# A minibinder against FapR

The target was the AraC/XylS-type helix-turn-helix domain of FapR, a transcriptional activator from *Escherichia coli*.

Target sequence: ERIVTLLFSDLTRKWKLSDIAEEMHISEISVRKRLEQECLNFNQLILDVRMNQAAKFIIRSDHQIGMIASLVGYTSVSYFIKTFKEYYGVTPKKFEIG

Starting 80-residue minibinder: SREEERRENEAALADLEAMKGGSQVAELRFLKEKYRLLARRRGDPEIVSLLRRVLEHVDRGEYEEAYRLFERAVEIAEAQ

In silico complex, binder last:
Amino acid sequence: ERIVTLLFSDLTRKWKLSDIAEEMHISEISVRKRLEQECLNFNQLILDVRMNQAAKFIIRSDHQIGMIASLVGYTSVSYFIKTFKEYYGVTPKKFEIG
Amino acid sequence: SREEERRENEAALADLEAMKGGSQVAELRFLKEKYRLLARRRGDPEIVSLLRRVLEHVDRGEYEEAYRLFERAVEIAEAQ
Repeated sequence: ERIVTLLFSDLTRKWKLSDIAEEMHISEISVRKRLEQECLNFNQLILDVRMNQAAKFIIRSDHQIGMIASLVGYTSVSYFIKTFKEYYGVTPKKFEIG
Repeated sequence: SREEERRENEAALADLEAMKGGSQVAELRFLKEKYRLLARRRGDPEIVSLLRRVLEHVDRGEYEEAYRLFERAVEIAEAQ
């Protein structure tokens, strides 16, 4: 859907519902209704997008973990590592070496 | 738990079917479960190889091939 497409277009942007509404030229209420219809939480969706791209970068072995954190929108490498481990069950380093 | 992993893998296969219909949300869910399986089974080179091939097929829109390979990876993981 268009919401997921927008999130992937700018991984580092601090997306808010109002930003999504502006880009899609609809009301915030309409954005909430679309998310609700698919049983989606907006912040969870942002997390899913960022973690998906982070895993892809790690598998390709193209960047150091600190760079990957920045590329997917995290300013704190330690927070990225914690979040990644909570999301996938292993640290980015362990995921990389595996 | 193995029962929860089985349920998650089954949901991922259903999401793969929805991807044939163009659902980006289903694709995101599918890839999430693929990466979680990879994280749990990184010591099994057959599973790792299959999951990498699944990603390649998804990138090409070859969902039938991706489905078969993911089913194979799940079968191997469940046999462990």

The binder's second helix lay across a largely helical site, running from target Val4 and Phe8, past Asp48 and Asn52, to Ile59, Tyr88 and Phe95. All structures and outcomes here were computed, with no experiment behind them. Each trial mutated the best binder so far, called the template.

## Trial 1

Tyr35Arg, Arg36Lys, Arg42Met and Asp59Glu were combined. Tyr35 had rested against target Asn52, Ala55, Ile59, Tyr88 and Phe95, and Arg36 had hydrogen-bonded to the target's Tyr87 backbone; the other two made only glancing contact.

The set was predicted to underperform the template. No reliable binding mode emerged, and no single mutation could be blamed.

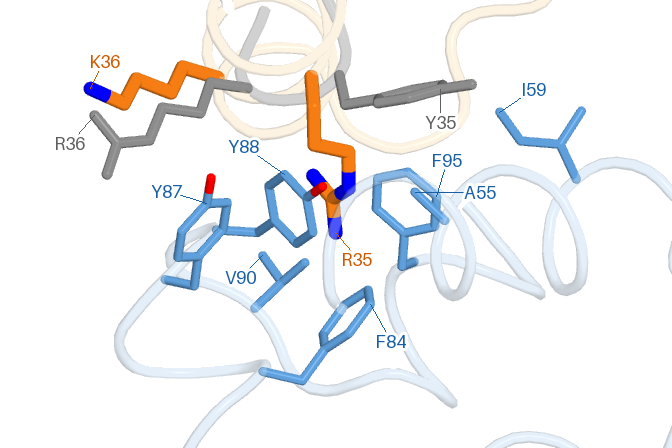
Tyr35Arg and Arg36Lys overlaid on the earlier pose, with old side chains gray, new ones orange, and target residues including Ile59, Tyr87 and Tyr88 blue. The close-ups each come from a single predicted structure, whose polar contacts are dashed; the discussion ignores those that don't recur across predictions.

## Trial 2

Tyr35Val alone replaced the ring lying among target Ala55, Ile59, Tyr88 and Phe95.

For this variant, predicted affinity declined. Its placement was again uncertain, suggesting that a short hydrophobic side chain could not span this patch.

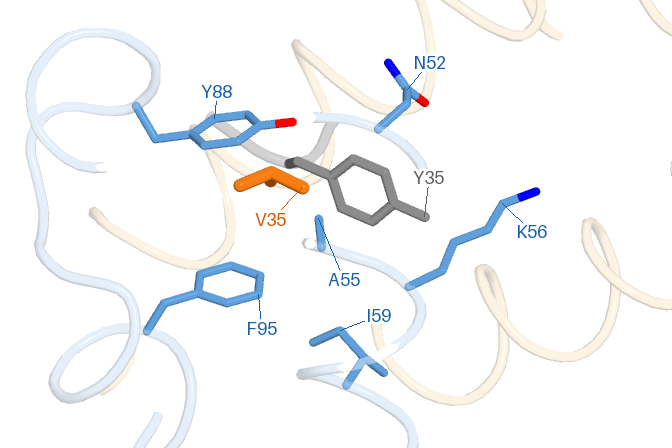
Tyr35Val with target Ala55, Ile59, Tyr88 and Phe95.

## Trial 3

Lys34Ala and Ala39Tyr were paired. Lys34 had grazed target Ile59, while Ala39 sat against target Val90 and Phe95.

The pair was modelled as probably tighter and became the template. Tyr39 kept both partners, Ala34 had no consistent contact, and binder Leu38 gained target Ile97, although Arg36 lost its hydrogen bond. The ring plausibly covered more nonpolar surface, but neither mutation was tested alone.

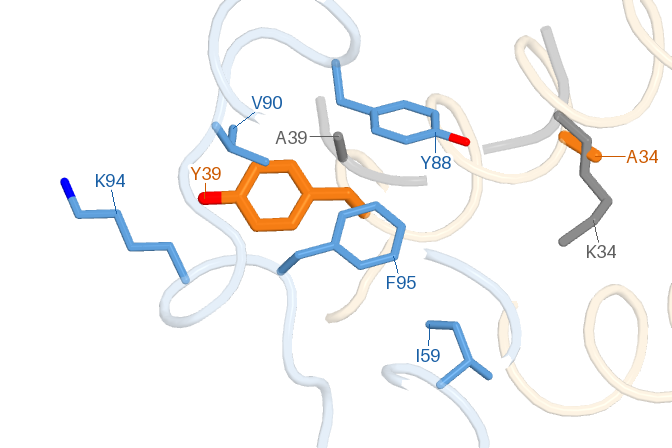
Ala39Tyr and Lys34Ala with target Ile59, Val90 and Phe95.

## Trial 4

Leu38Thr altered a residue lying against target Ile59 and Ile97.

The substitution fell short of the template in prediction. Thr38 held neither partner, and binder Tyr39 lost target Phe95, though Arg36 regained its hydrogen bond. Threonine was probably too short and polar for the isoleucines.

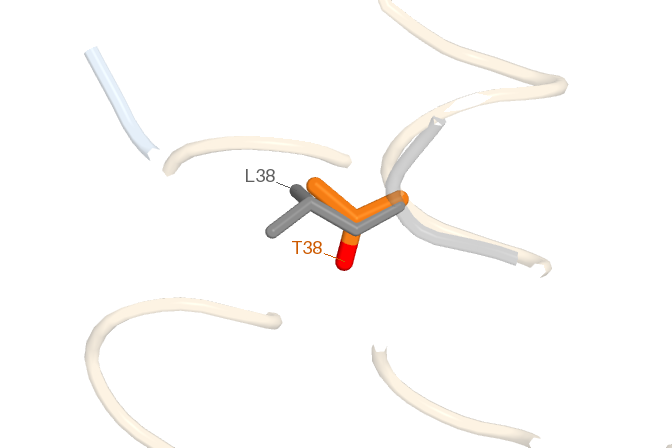
Leu38Thr with the old binder overlaid on the new pose and no target residue near enough to draw.

## Trial 5

Leu31Val, Tyr35Asp, Leu38Met and Arg52Ile came together. Leu31 had touched target Asn52, Tyr35 its patch, and Leu38 both isoleucines; binder Arg52 had hydrogen-bonded to the target's Ile59 backbone.

Computed affinity dropped sharply. Asp35 hydrogen-bonded to target Tyr88 but lost Lys56 and Ile59, while Met38 lost target Ile97. Placing a carboxylate on nonpolar surface was a likely cost among several.

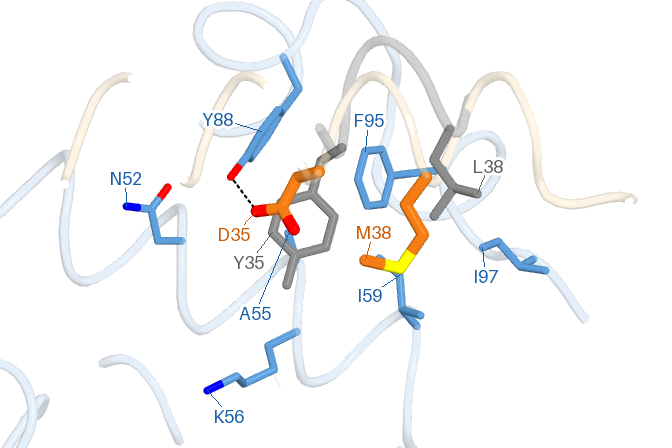
Tyr35Asp and Leu38Met with target Ile59, Tyr88, Phe95 and Ile97.

## Trial 6

Arg29Glu reversed the charge of a residue with no persistent target contact.

The prediction favored tighter binding, and the mutation was carried forward. Glu29 also lacked a steady partner, although binder Gln24 gained a hydrogen bond to the target's Val4 backbone. The contacts did not clearly explain the improvement.

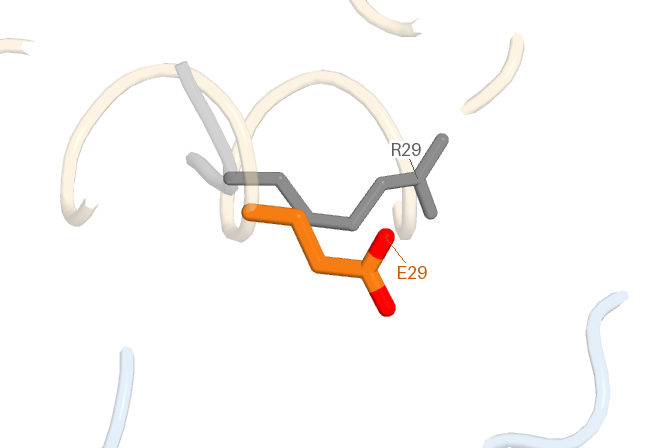
Arg29Glu, with no target residue near enough to draw.

## Trial 7

Gln24Met, Glu27Tyr, Glu33Ala and Val74Ala were combined. Gln24 had hydrogen-bonded to target Glu38 and the backbone of Ile3 and Val4, and Glu27 had formed a salt bridge with target Arg2. The other two had no lasting target contacts.

The set was predicted to outperform the template and replaced it. Met24 nestled against target Ile3, Val4, Glu38 and Leu40, Tyr27 met target Val4 and Phe8, and binder Ser23 gained a hydrogen bond to target Glu38. Nonpolar packing apparently suited this end, though individual contributions remained unresolved.

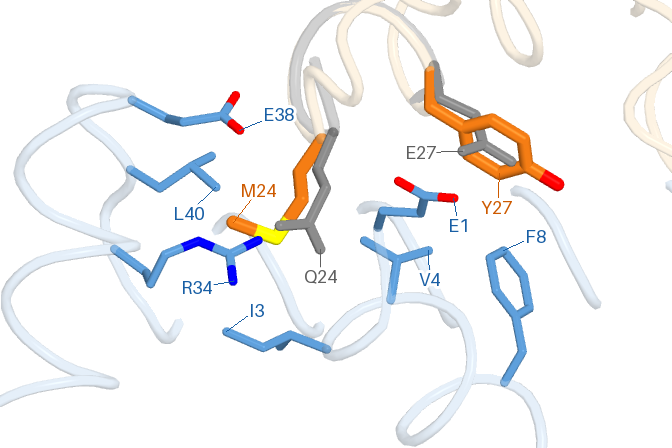
Gln24Met and Glu27Tyr with target Ile3, Val4, Phe8, Glu38 and Leu40.

## Trial 8

Met24Pro changed that methionine, which also hydrogen-bonded through its backbone to target Glu38.

Predicted affinity fell steeply. Pro24 lost target Ile3 and Leu40, and the hydrogen bonds from binder residues 23 to 25 to target Glu38 vanished. Proline's short reach and missing amide hydrogen probably both mattered.

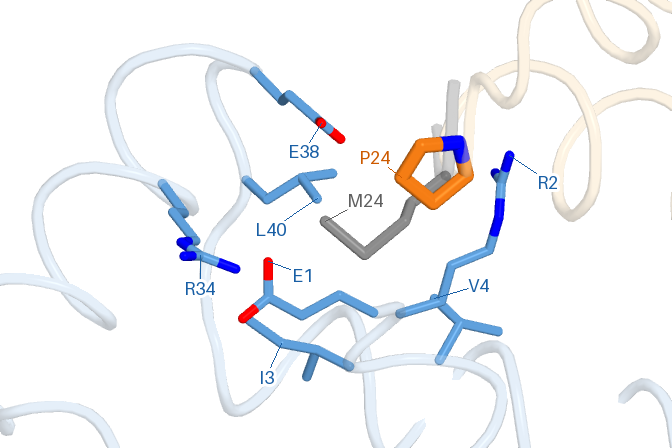
Met24Pro with target Ile3, Val4, Glu38 and Leu40.

## Trial 9

Tyr35Leu and Leu38Phe exchanged aromatic and aliphatic character at two positions that shared target Ile59.

The pair was modelled as probably much looser than the template. Leu35 lost target Tyr88 and Phe95, and Phe38 lost target Ile97. Shape seemed to matter beyond hydrophobicity.

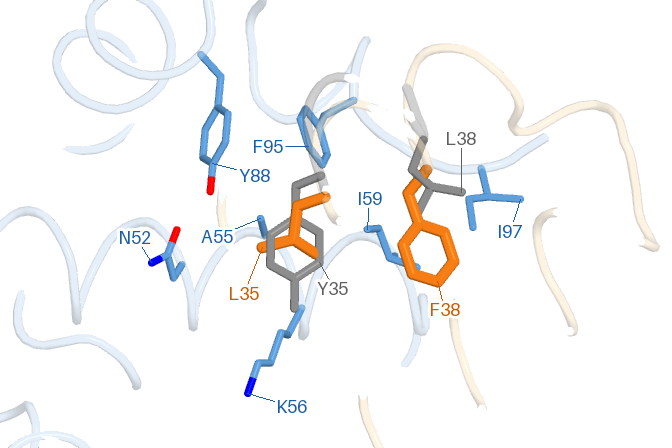
Tyr35Leu and Leu38Phe with target Ile59, Tyr88, Phe95 and Ile97.

## Trial 10

Tyr27Ile accompanied Lys32Trp. Tyr27 had covered target Val4 and Phe8; Lys32 had leaned on target Tyr87, with a backbone hydrogen bond to target Asn52.

The set ranked far below the template in prediction. Trp32 engaged target Tyr87 and Tyr88, but Ile27 reached only target Glu1, and binder Leu28 also lost Val4 and Phe8. Uncovering that nonpolar pair may have outweighed the new aromatic contacts.

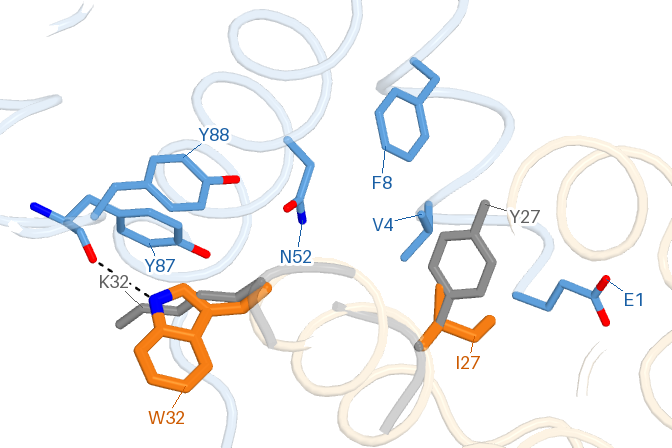
Lys32Trp and Tyr27Ile with target Val4, Phe8, Tyr87 and Tyr88.

## Trial 11

Leu28Lys changed a residue seated among target Val4, Phe8, Asp48 and Val49.

Computed affinity declined greatly. Lys28 formed a salt bridge with target Asp48 and touched Leu40, but gave up Val4, Phe8 and Val49. The ion pair apparently could not repay the lost hydrophobic packing.

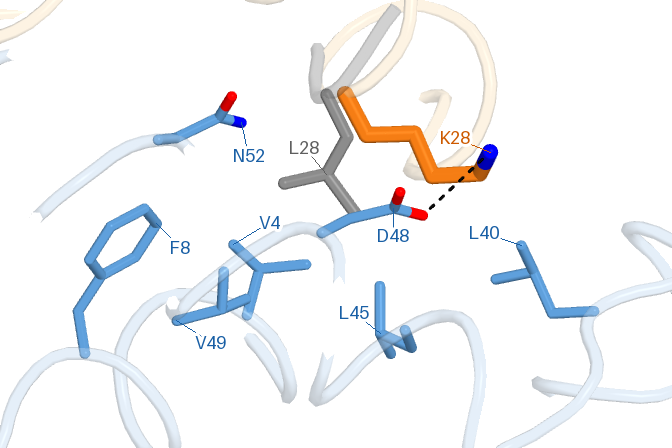
Leu28Lys with target Val4, Phe8, Asp48 and Val49.

## Trial 12

Tyr35Pro replaced the ring that contacted target Ala55, Lys56, Ile59, Tyr88 and Phe95.

Binding was expected to be far looser than the template's. Pro35 lost target Lys56 and Ile59, and binder Leu28 slipped off target Phe8. Besides being smaller, proline may have distorted the helix.

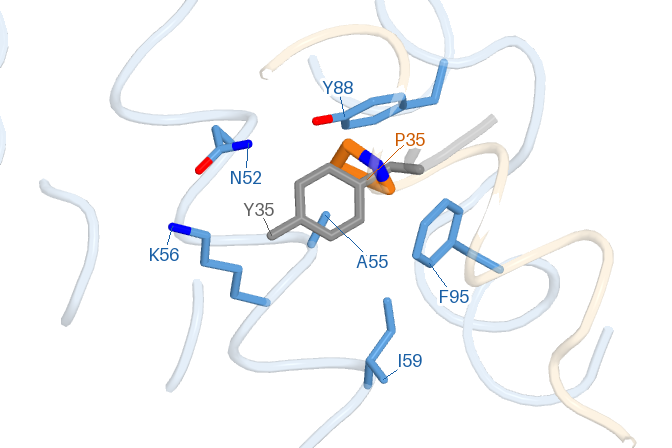
Tyr35Pro with target Ala55, Lys56, Ile59, Tyr88 and Phe95.

## Trial 13

Leu28Lys, Leu31Gln, Leu38Gln and Asp59Glu were combined. The leucines had touched target residues including Phe8, Asn52 and Ile97, respectively, and binder Asp59 had formed a salt bridge with target Lys56.

The set was predicted to underperform by a wide margin. No dependable pose was found, consistent with stripping nonpolar contacts along the helix.

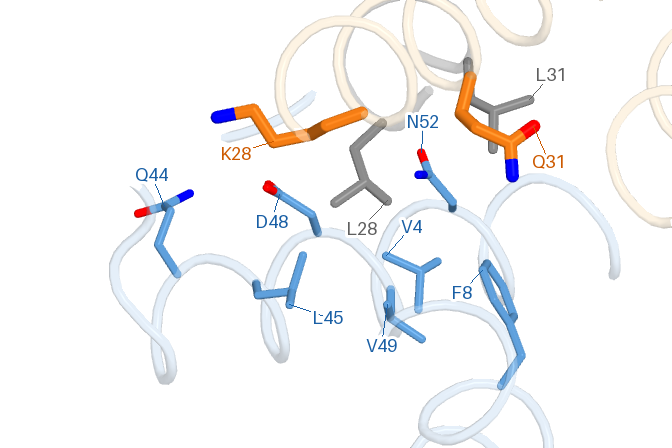
Leu28Lys and Leu31Gln with target Phe8, Asp48, Val49 and Asn52.

## Trial 14

Leu28Lys was joined by Tyr35Phe, Tyr39Phe and Arg42Leu. Leu28 and Tyr35 had occupied their usual patches, Tyr39 had met target Val90, Lys94 and Phe95, and Arg42 had touched target Ile97.

Predicted affinity fell heavily, and the binder could not be placed reliably. Because Leu28Lys had been costly alone, this did not establish whether either tyrosine needed its hydroxyl.

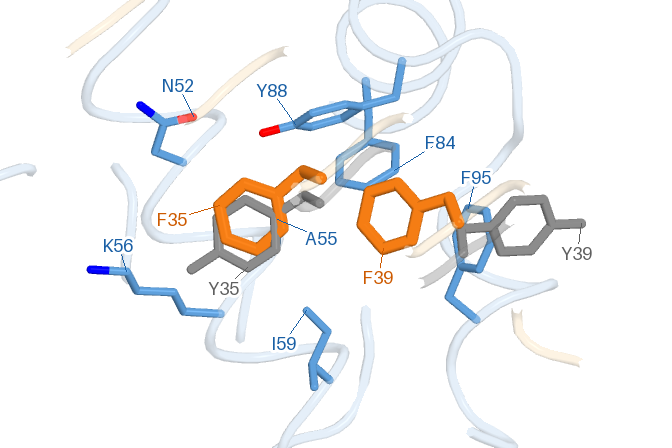
Tyr35Phe and Tyr39Phe with target Ile59, Tyr88 and Phe95.

## Trial 15

Gly22Phe was paired with Tyr39Asn. Loop residue Gly22 had brushed target Glu1 and Glu38, while Tyr39 covered target Val90, Lys94 and Phe95.

The pair was modelled as probably much weaker than the template. Phe22 touched target Glu1, and Asn39 retained only target Phe95. Lost ring packing or reduced loop flexibility could have been responsible.

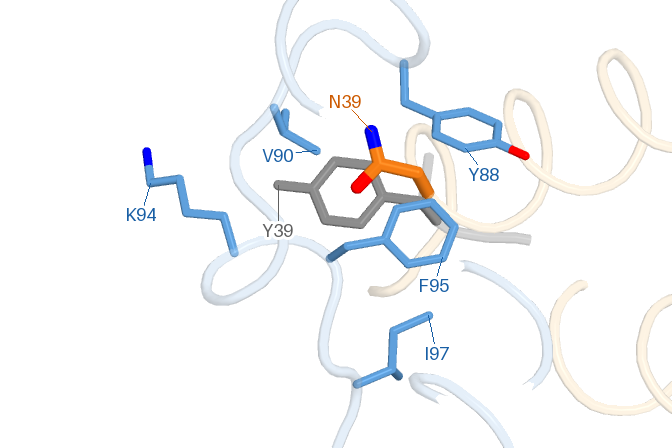
Tyr39Asn with target Val90, Lys94 and Phe95.

## Trial 16

Ser23His changed the loop residue hydrogen-bonded to target Glu38.

It was predicted to trail the template. His23 only skimmed that glutamate, and binder Leu28 lost target Phe8. The small hydroxyl probably fitted better than a bulky imidazole.

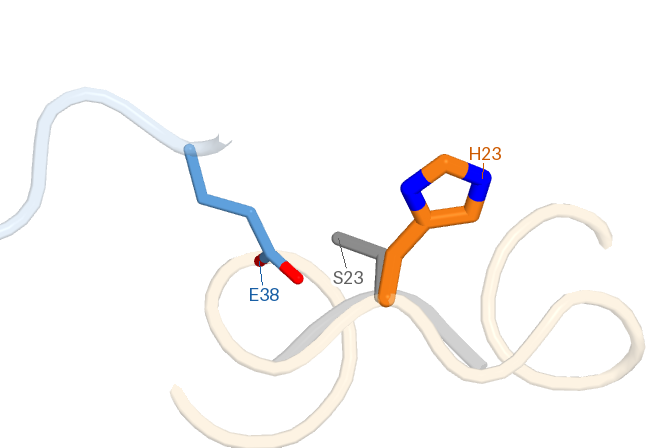
Ser23His with target Glu38.

## The final design

The best design came from trial 7, carrying Gln24Met, Glu27Tyr, Arg29Glu, Glu33Ala, Lys34Ala, Ala39Tyr and Val74Ala. Its interface was confidently modelled, and it was predicted to bind far better than the start.

Final sequence: SREEERRENEAALADLEAMKGGSMVAYLEFLKAAYRLLYRRRGDPEIVSLLRRVLEHVDRGEYEEAYRLFERAAEIAEAQ

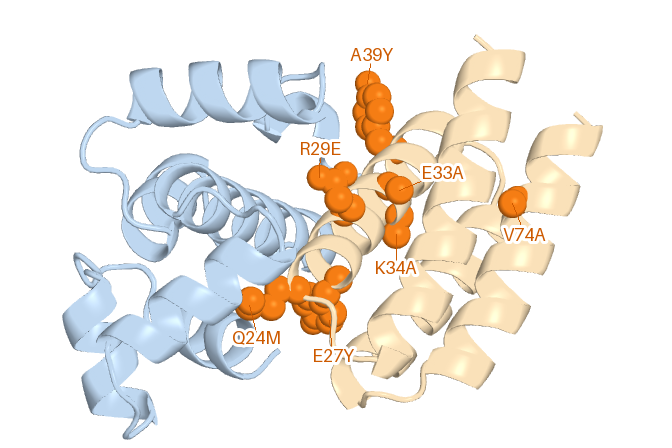
The final complex, with the target pale blue, the binder pale orange, and side chains differing from the start as orange spheres.

## What the predictions favored

The predictions favored a helix with nonpolar anchors at both ends. At one, binder Met24, Tyr27 and Leu28 covered the surface around target Val4 and Phe8, while Ser23 and the adjoining backbone hydrogen-bonded to target Glu38. At the other, binder Tyr35 spanned target Ile59, Tyr88 and Phe95, Leu38 bridged target Ile59 and Ile97, and Tyr39 covered target Val90 and Phe95. Support for the rings at 27 and 39 came only from combined mutations.

The predictions disfavored smaller side chains at binder position 35, proline at 24 or 35, threonine at 38, histidine at 23, and trading the leucine at 28 for a salt bridge.